The starting design is a nanobody that sits with CDR2 and CDR3 against a largely helical surface of its target, a helix-turn-helix transcriptional regulator from Cellvibrionaceae. All structures and binding outcomes here are predictions, with no measurements behind them.

Target sequence: MNFIERIKELCRLEDLSREDFAEMCGMRYTRINNVLNSRGHIRIDELEQIGNAFPEYKHWIVFGVELPEAGQISPMTKHESGNSH

Starting design: QVQLQESGGGLVQAGGSLRLSCATSTHIPSDYAMAWFRQAPGKEREFVAVLLWALGLTDYANSVKNRFTISRDNAKNTVYLQMNSLKPEDTAVYYCAAGDYDPLERKDSDFDNWGQGTQVTVSS

Modelled complex:
Amino acid sequence: MNFIERIKELCRLEDLSREDFAEMCGMRYTRINNVLNSRGHIRIDELEQIGNAFPEYKHWIVFGVELPEAGQISPMTKHESGNSH
Amino acid sequence: QVQLQESGGGLVQAGGSLRLSCATSTHIPSDYAMAWFRQAPGKEREFVAVLLWALGLTDYANSVKNRFTISRDNAKNTVYLQMNSLKPEDTAVYYCAAGDYDPLERKDSDFDNWGQGTQVTVSS
Repeated sequence: MNFIERIKELCRLEDLSREDFAEMCGMRYTRINNVLNSRGHIRIDELEQIGNAFPEYKHWIVFGVELPEAGQISPMTKHESGNSH
Repeated sequence: QVQLQESGGGLVQAGGSLRLSCATSTHIPSDYAMAWFRQAPGKEREFVAVLLWALGLTDYANSVKNRFTISRDNAKNTVYLQMNSLKPEDTAVYYCAAGDYDPLERKDSDFDNWGQGTQVTVSS
């Protein structure tokens, strides 16, 4: 699962439109839409904005893996059914 | 295109330390990931550590976590791998690799710039 696929999966599991996602990250919708449609590369300052909007997912967003010992999880882990949390 | 050169490999006794260096021929783009991979004889090349250059974010393979540290020196365009508490299973050729932020998947196929490798041998 690459970066774009991870952002799409995050939006699906968090029930966010692209507009909702852009607003949470402090980014323009047209910019998010261009990045998710492969019309330009994400910039480093934008990647930082996305990480700040989803602080518990930052490691997974960037690297595609969790780091549970540092409180870094994925939307899949957070929304796991059957978990008492 | 970034050219990479590793150094610092050698022979060390188990429990010892080495520091590998990866120097670049040119300035590293801010959206680059820098990584270390290793390959032991008869095995597939495996991920060791990654650093996202501009943000300084890092990650490690579970087998080296808390023993190895990837770091950078922006002034020298150099990435380091500090290897502590070395074990015989750490014996391998270590490669420095670079690619844009898309290689954040930690797979060798996602990196398109590679150094020549440096041998690390850990004796028991």

Numbering is sequential along each chain, without an antibody scheme. The binder's Val50, Ala54, Leu55 and Leu57 cover a hydrophobic patch formed by target Ile44, Leu47, Val62 and Phe63. Binder Asp59 hydrogen-bonds to target His59, and binder Lys65 forms a salt bridge with target Glu69. Every edit is in the binder, and each variant is made from, and compared with, the best design so far.

D31N+Y101R+E105S alters Asp31, which rests on target Ile44; Tyr101, which hydrogen-bonds to the backbone of target Ile42; and Glu105, which pairs with target Arg6. The combination is predicted to be tolerated, with no clear gain, and is not kept. Those contacts fade, while binder Pro103 settles on target Ile44, perhaps compensating.

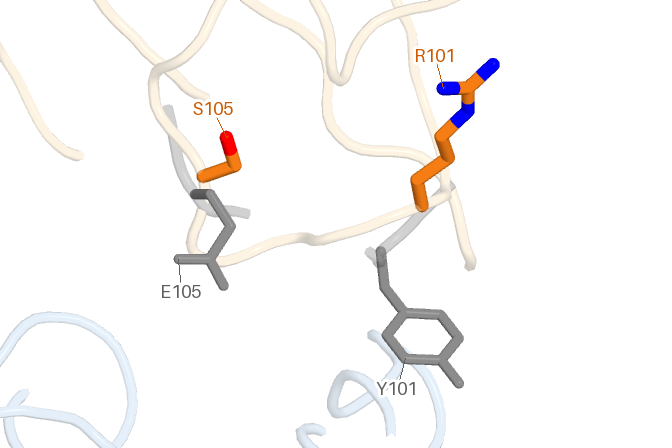
Y101R+E105S, with old side chains gray and new ones orange; target residues, blue in close-ups, are too distant to appear here. Only one of the repeated predictions is pictured each time, with dashes for its possible hydrogen bonds; a bond that most other predictions lack is treated as absent in the text.

In A54S+L57V+Y101F, the original Ala54 touches target Ile44, Leu57 lies on target Lys58, Val62 and Phe63, and Tyr101 meets target Ile42. This variant is predicted to bind worse. No reliable pose emerges, so reduced hydrophobic coverage by CDR2 is only a possible cause.

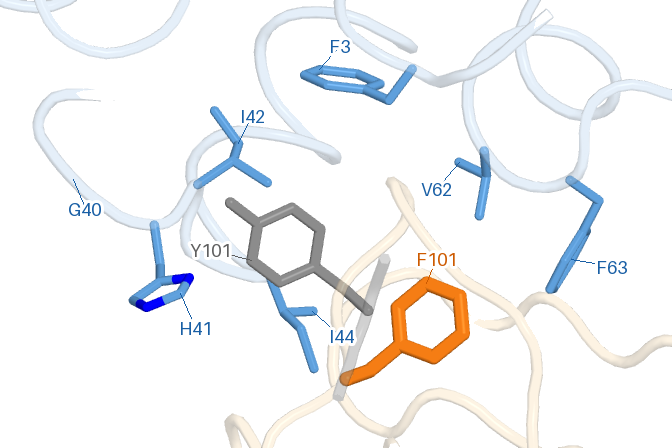
Y101F with nearby target residues, including Ile42, Ile44 and Phe63.

Y101F alone removes the hydroxyl from the tyrosine that bonds to the backbone of target Ile42. It outperforms the starting design in silico and is carried forward. Phe101 now lies against target Ile44, Val62 and Phe63, suggesting that burying the ring is worth more than the hydrogen bond. The preceding loss therefore probably involves A54S, L57V or both.

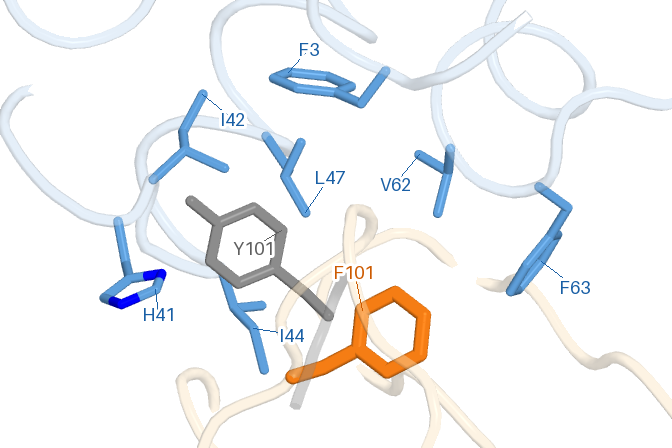
Y101F among target Ile42, Ile44, Leu47, Val62 and Phe63.

S30D+D31N+D100H+L104D changes three residues that graze target Ile44, along with Leu104, which contacts target Asn2, Phe3 and Ile4. The set is predicted to be advantageous, and all four edits are retained. Asp104 hydrogen-bonds to the backbone of target Phe3 and forms a salt bridge with target Arg6, while binder Phe101 also reaches target Leu47. A carboxylate plausibly suits this helix start, with its backbone amides and nearby arginine, although no edit's contribution is isolated.

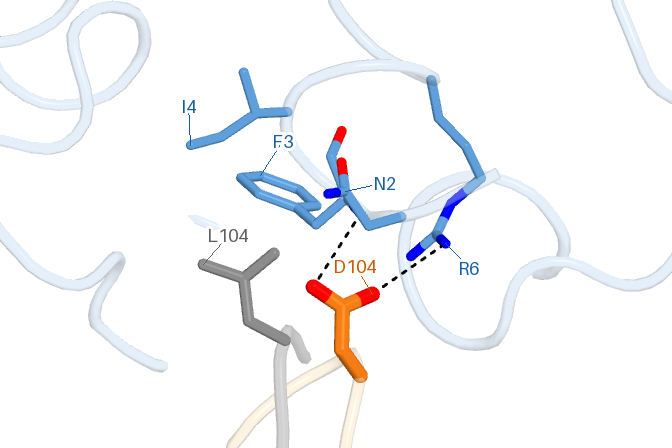
L104D beside target Asn2, Phe3, Ile4 and Arg6.

L57D puts a charge in place of the leucine lying across target Lys58, His59, Val62 and Phe63. The edit is predicted to be severely damaging, and the nanobody can no longer be placed with confidence. In this arrangement of the loops, aspartate probably sacrifices hydrophobic contact and is costly to strip of water.

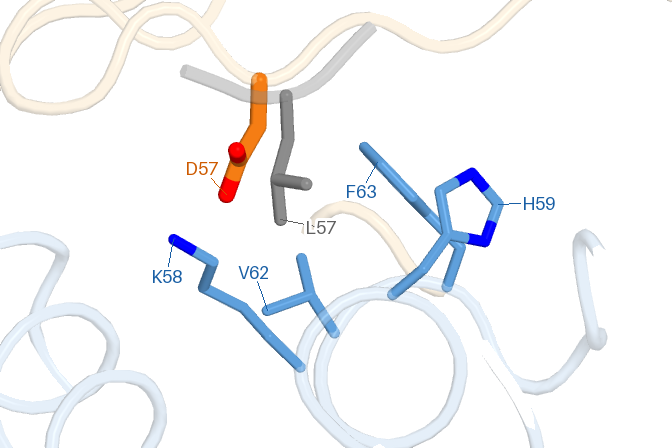
L57D with target Lys58, His59, Val62 and Phe63.

N31L+Y32F+L57V+R106Y shortens the same leucine and changes three marginal contacts: Asn31 and Tyr32 near target Ile44, and Arg106 near target Phe63. It underperforms in silico by a wide margin, yielding no dependable pose. Both variants containing L57V fare poorly, which hints that valine lacks the necessary reach, but neither tests it alone.

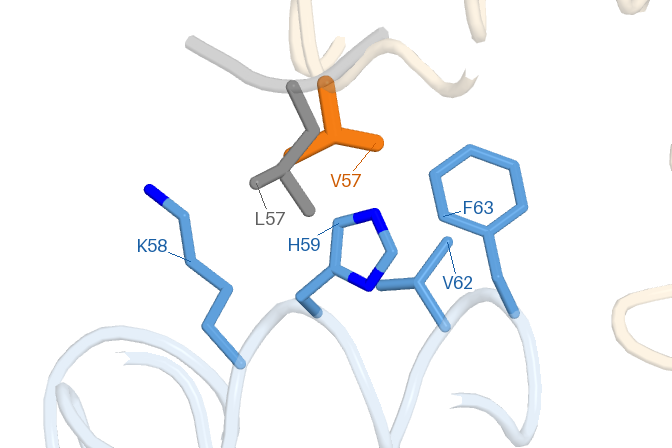
L57V with target Lys58, His59, Val62 and Phe63.

L57D+P103R+D108A combines the aspartate edit with replacement of Pro103, which rests on target Phe3 and Ile42, and Asp108, which has no lasting contact. The variant is predicted to bind far worse. Its placement is uncertain, and L57D could account for the loss by itself, so little can be inferred about the other two edits.

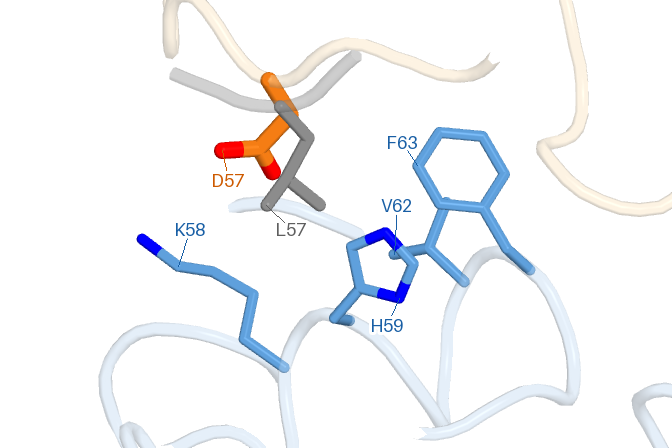
L57D near target Lys58, His59, Val62 and Phe63.

D110E lengthens an acidic CDR3 side chain that makes no consistent contact with the target. Predicted binding is essentially unchanged, and the best design so far stands. Glu110 is equally unengaged, as might be expected of a conservative edit outside the interface.

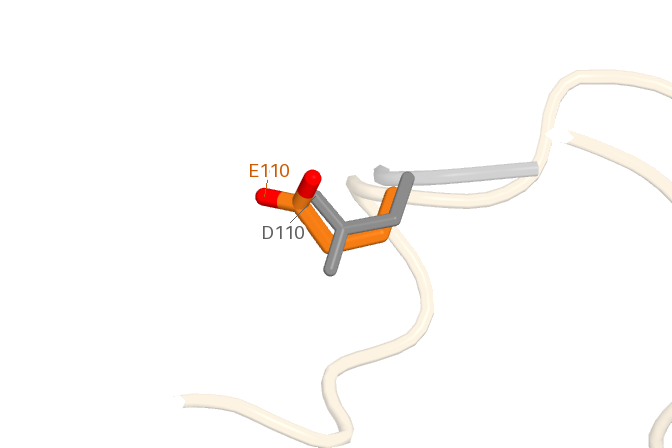
D110E, with no target residue near enough to draw.

L57D+F101I+E105L replaces Leu57 on the patch around target Phe63, Phe101 on target Ile44, Leu47, Val62 and Phe63, and Glu105, which by now has no stable partner. This variant is predicted to bind better and becomes the best design so far. The pose shifts: Asp57 forms a salt bridge with target Lys58, Ile101 moves to target Ile42, and Leu105 covers target Phe63. Binder Asn31 also gains a hydrogen bond to the backbone of target Ile42, and binder Leu52 and Ala54 meet target Val62 and Ile44, respectively, although some other contacts are lost. The CDR3 edits probably allow a seating in which the previously damaging aspartate finds a countercharge while other residues cover the patch.

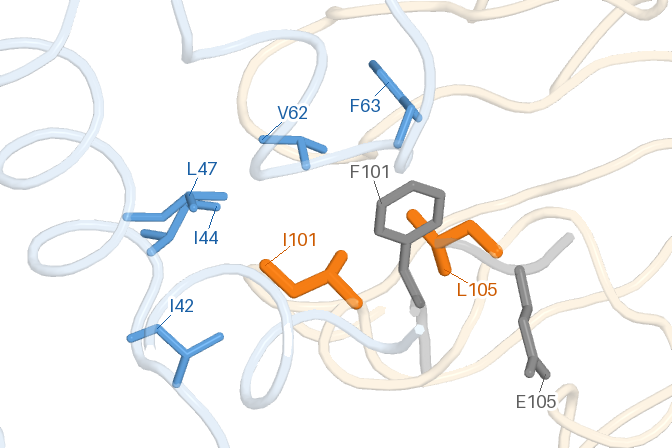
F101I+E105L with target Ile42, Ile44, Leu47, Val62 and Phe63.

L52T+D57G+T58S trims Leu52, on target Val62 and Phe63; Asp57, paired with target Lys58; and Thr58, which brushes target His59 and Phe63. The result underperforms in silico. Thr52 keeps Phe63 but loses Val62, and Gly57 cannot form the salt bridge. Either loss could explain the decline, whereas Ser58 makes the same faint contacts as threonine.

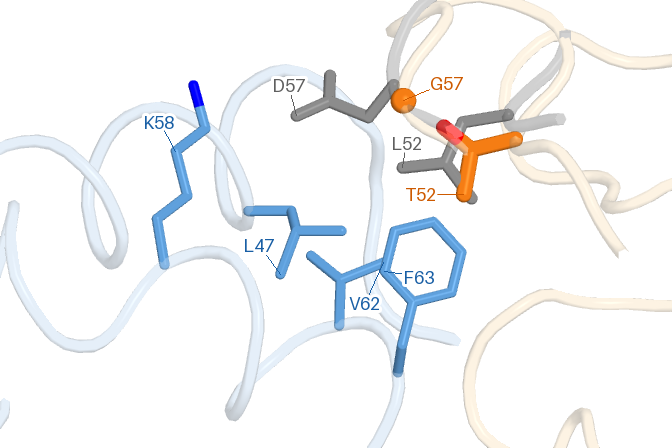
L52T+D57G with target Leu47, Lys58, Val62 and Phe63.

L52P+D59N+D102G again changes Leu52, together with Asp59, bonded to target His59, and Asp102, which hydrogen-bonds to target His41 and the backbones of target Phe3 and Ile42. These edits are predicted to be highly damaging, and no convincing complex forms. Proline may distort CDR2, and glycine removes a well-connected side chain, but their effects cannot be separated from that of D59N.

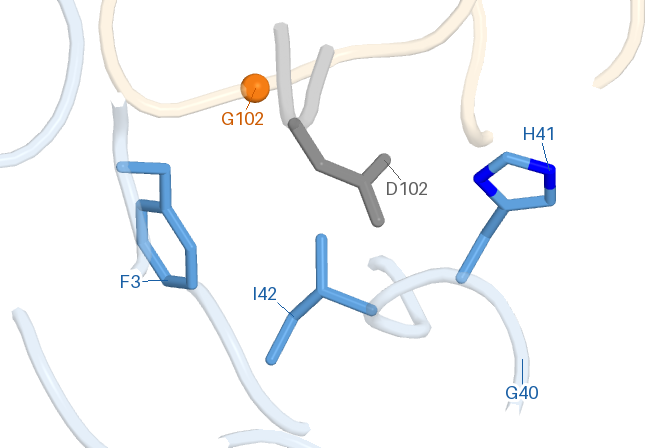
D102G with target Phe3, Gly40, His41 and Ile42.

N31D+D57N+R106V alters charge at three sites: Asn31, bonded to the backbone of target Ile42; Asp57, paired with target Lys58; and Arg106, resting on target Val65. It is predicted to bind much worse. Without a trustworthy pose the cause is tentative, but aspartate lacks asparagine's amide donor, and neutral Asn57 cannot maintain a salt bridge.

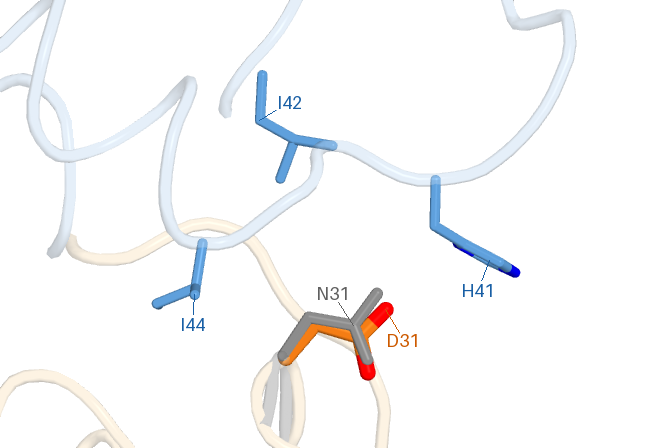
N31D with target His41, Ile42 and Ile44.

A54I+P103R+D110E enlarges Ala54, on target Ile44; Pro103, now only skimming target Asn2; and the noncontacting Asp110. The variant outperforms the best design so far in silico and replaces it. Ile54 stays on Ile44, Arg103 makes only glancing contacts, and Glu110 remains free. Binder His100 gains a hydrogen bond to target His41, while binder Asp102 trades its backbone bond to target Phe3 for packing. Fuller coverage of Ile44 or a CDR3 relieved of proline may be responsible; D110E, earlier neutral alone, is a less likely source.

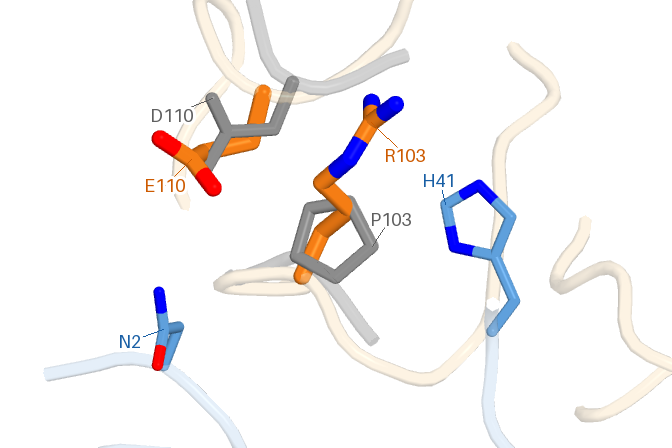
P103R+D110E with target Asn2 and His41.

L52E+H100N+I101T+D104Q changes Leu52 on target Val62 and Phe63, and the CDR3 residues that touch target His41, Ile42 and Asn2, respectively. In silico it underperforms badly, with no well-defined pose. A likely contributor is the placement of charged or polar groups at binder positions 52 and 101, both of which face hydrophobic side chains.

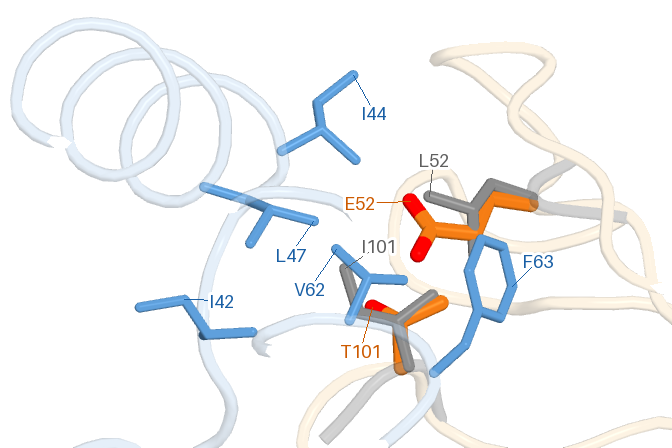
L52E+I101T with target Ile42, Ile44, Leu47, Val62 and Phe63.

I101V+D102N+L105F+R106T edits Ile101, on target Ile42; Asp102, bonded to target His41 and Ile42; Leu105, on target Phe63; and Arg106, on target Val65. This combination is predicted to bind far worse. Val101 moves to target Leu47, Asn102 retains only target Phe3, and Thr106 disengages, though Phe105 still meets Phe63. Losing the hold on His41 and Ile42 is a plausible cause, even though several of the edits look conservative.

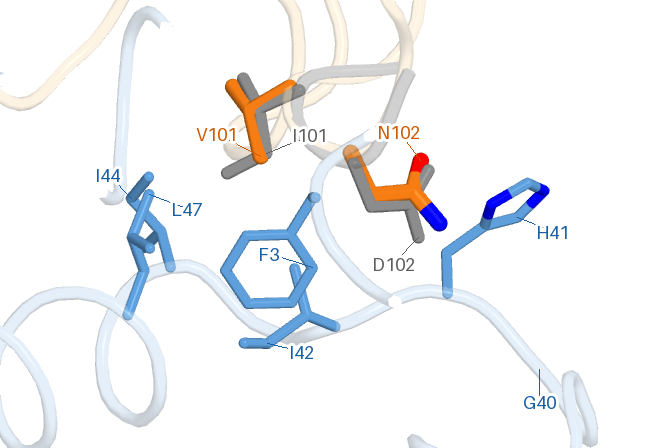
I101V+D102N with target residues including Phe3, His41, Ile42 and Leu47.

L52D+H100R+D102T replaces the leucine on target Val62 and Phe63 and both residues that hydrogen-bond to target His41. The set is predicted to be strongly damaging. No secure pose is available to explain it, but a charge facing the hydrophobic patch and disruption around His41 would fit the earlier losses.

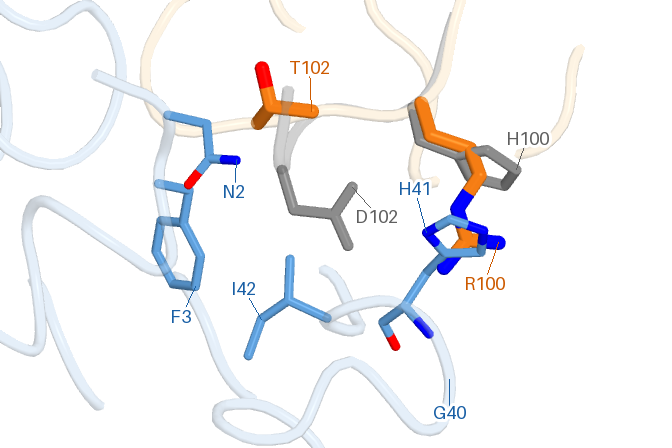
H100R+D102T with target Asn2, Phe3, Gly40, His41 and Ile42.

The overall best design carries S30D+D31N+A54I+L57D+D100H+Y101I+P103R+L104D+E105L+D110E. It is predicted to bind far better than the start, with a confidently modelled interface.

Final design: QVQLQESGGGLVQAGGSLRLSCATSTHIPDNYAMAWFRQAPGKEREFVAVLLWILGDTDYANSVKNRFTISRDNAKNTVYLQMNSLKPEDTAVYYCAAGHIDRDLRKDSEFDNWGQGTQVTVSS

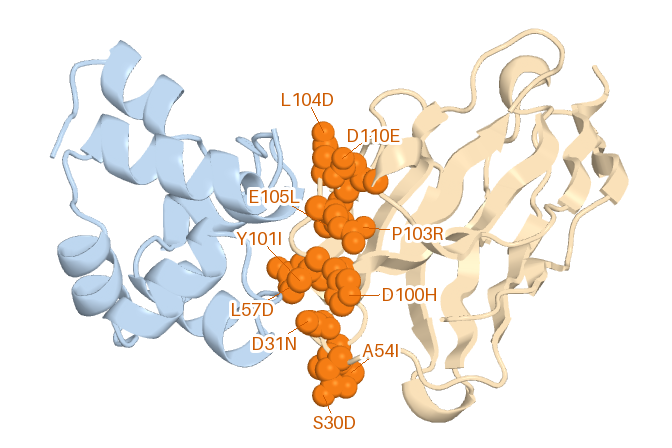
The final complex, with the target pale blue, the binder pale orange and side chains that differ from the start as orange spheres.

Against this target, the predictions favor a hydrophobic center bordered by specific polar contacts. Aliphatic binder residues supply the center: Val50, Leu52 and Leu105 around target Phe63, Ile54 and Leu55 on target Ile44, and Ile101 on target Ile42. Beside it, binder Asn31, His100 and Asp102 provide hydrogen bonds to target His41 and the Ile42 backbone. Binder Asp57, Asp59 and Lys65 complement target Lys58, His59 and Glu69, respectively, and binder Arg106 rests on target Val65.

The predictions argue against polar residues or proline at binder position 52 and against replacing Asp102, although that evidence comes from combined edits. Position 57 depends on its surroundings: leucine is favored in the earlier pose, and aspartate is accepted only once Ile101 and Leu105 accompany it, so those three are best carried together.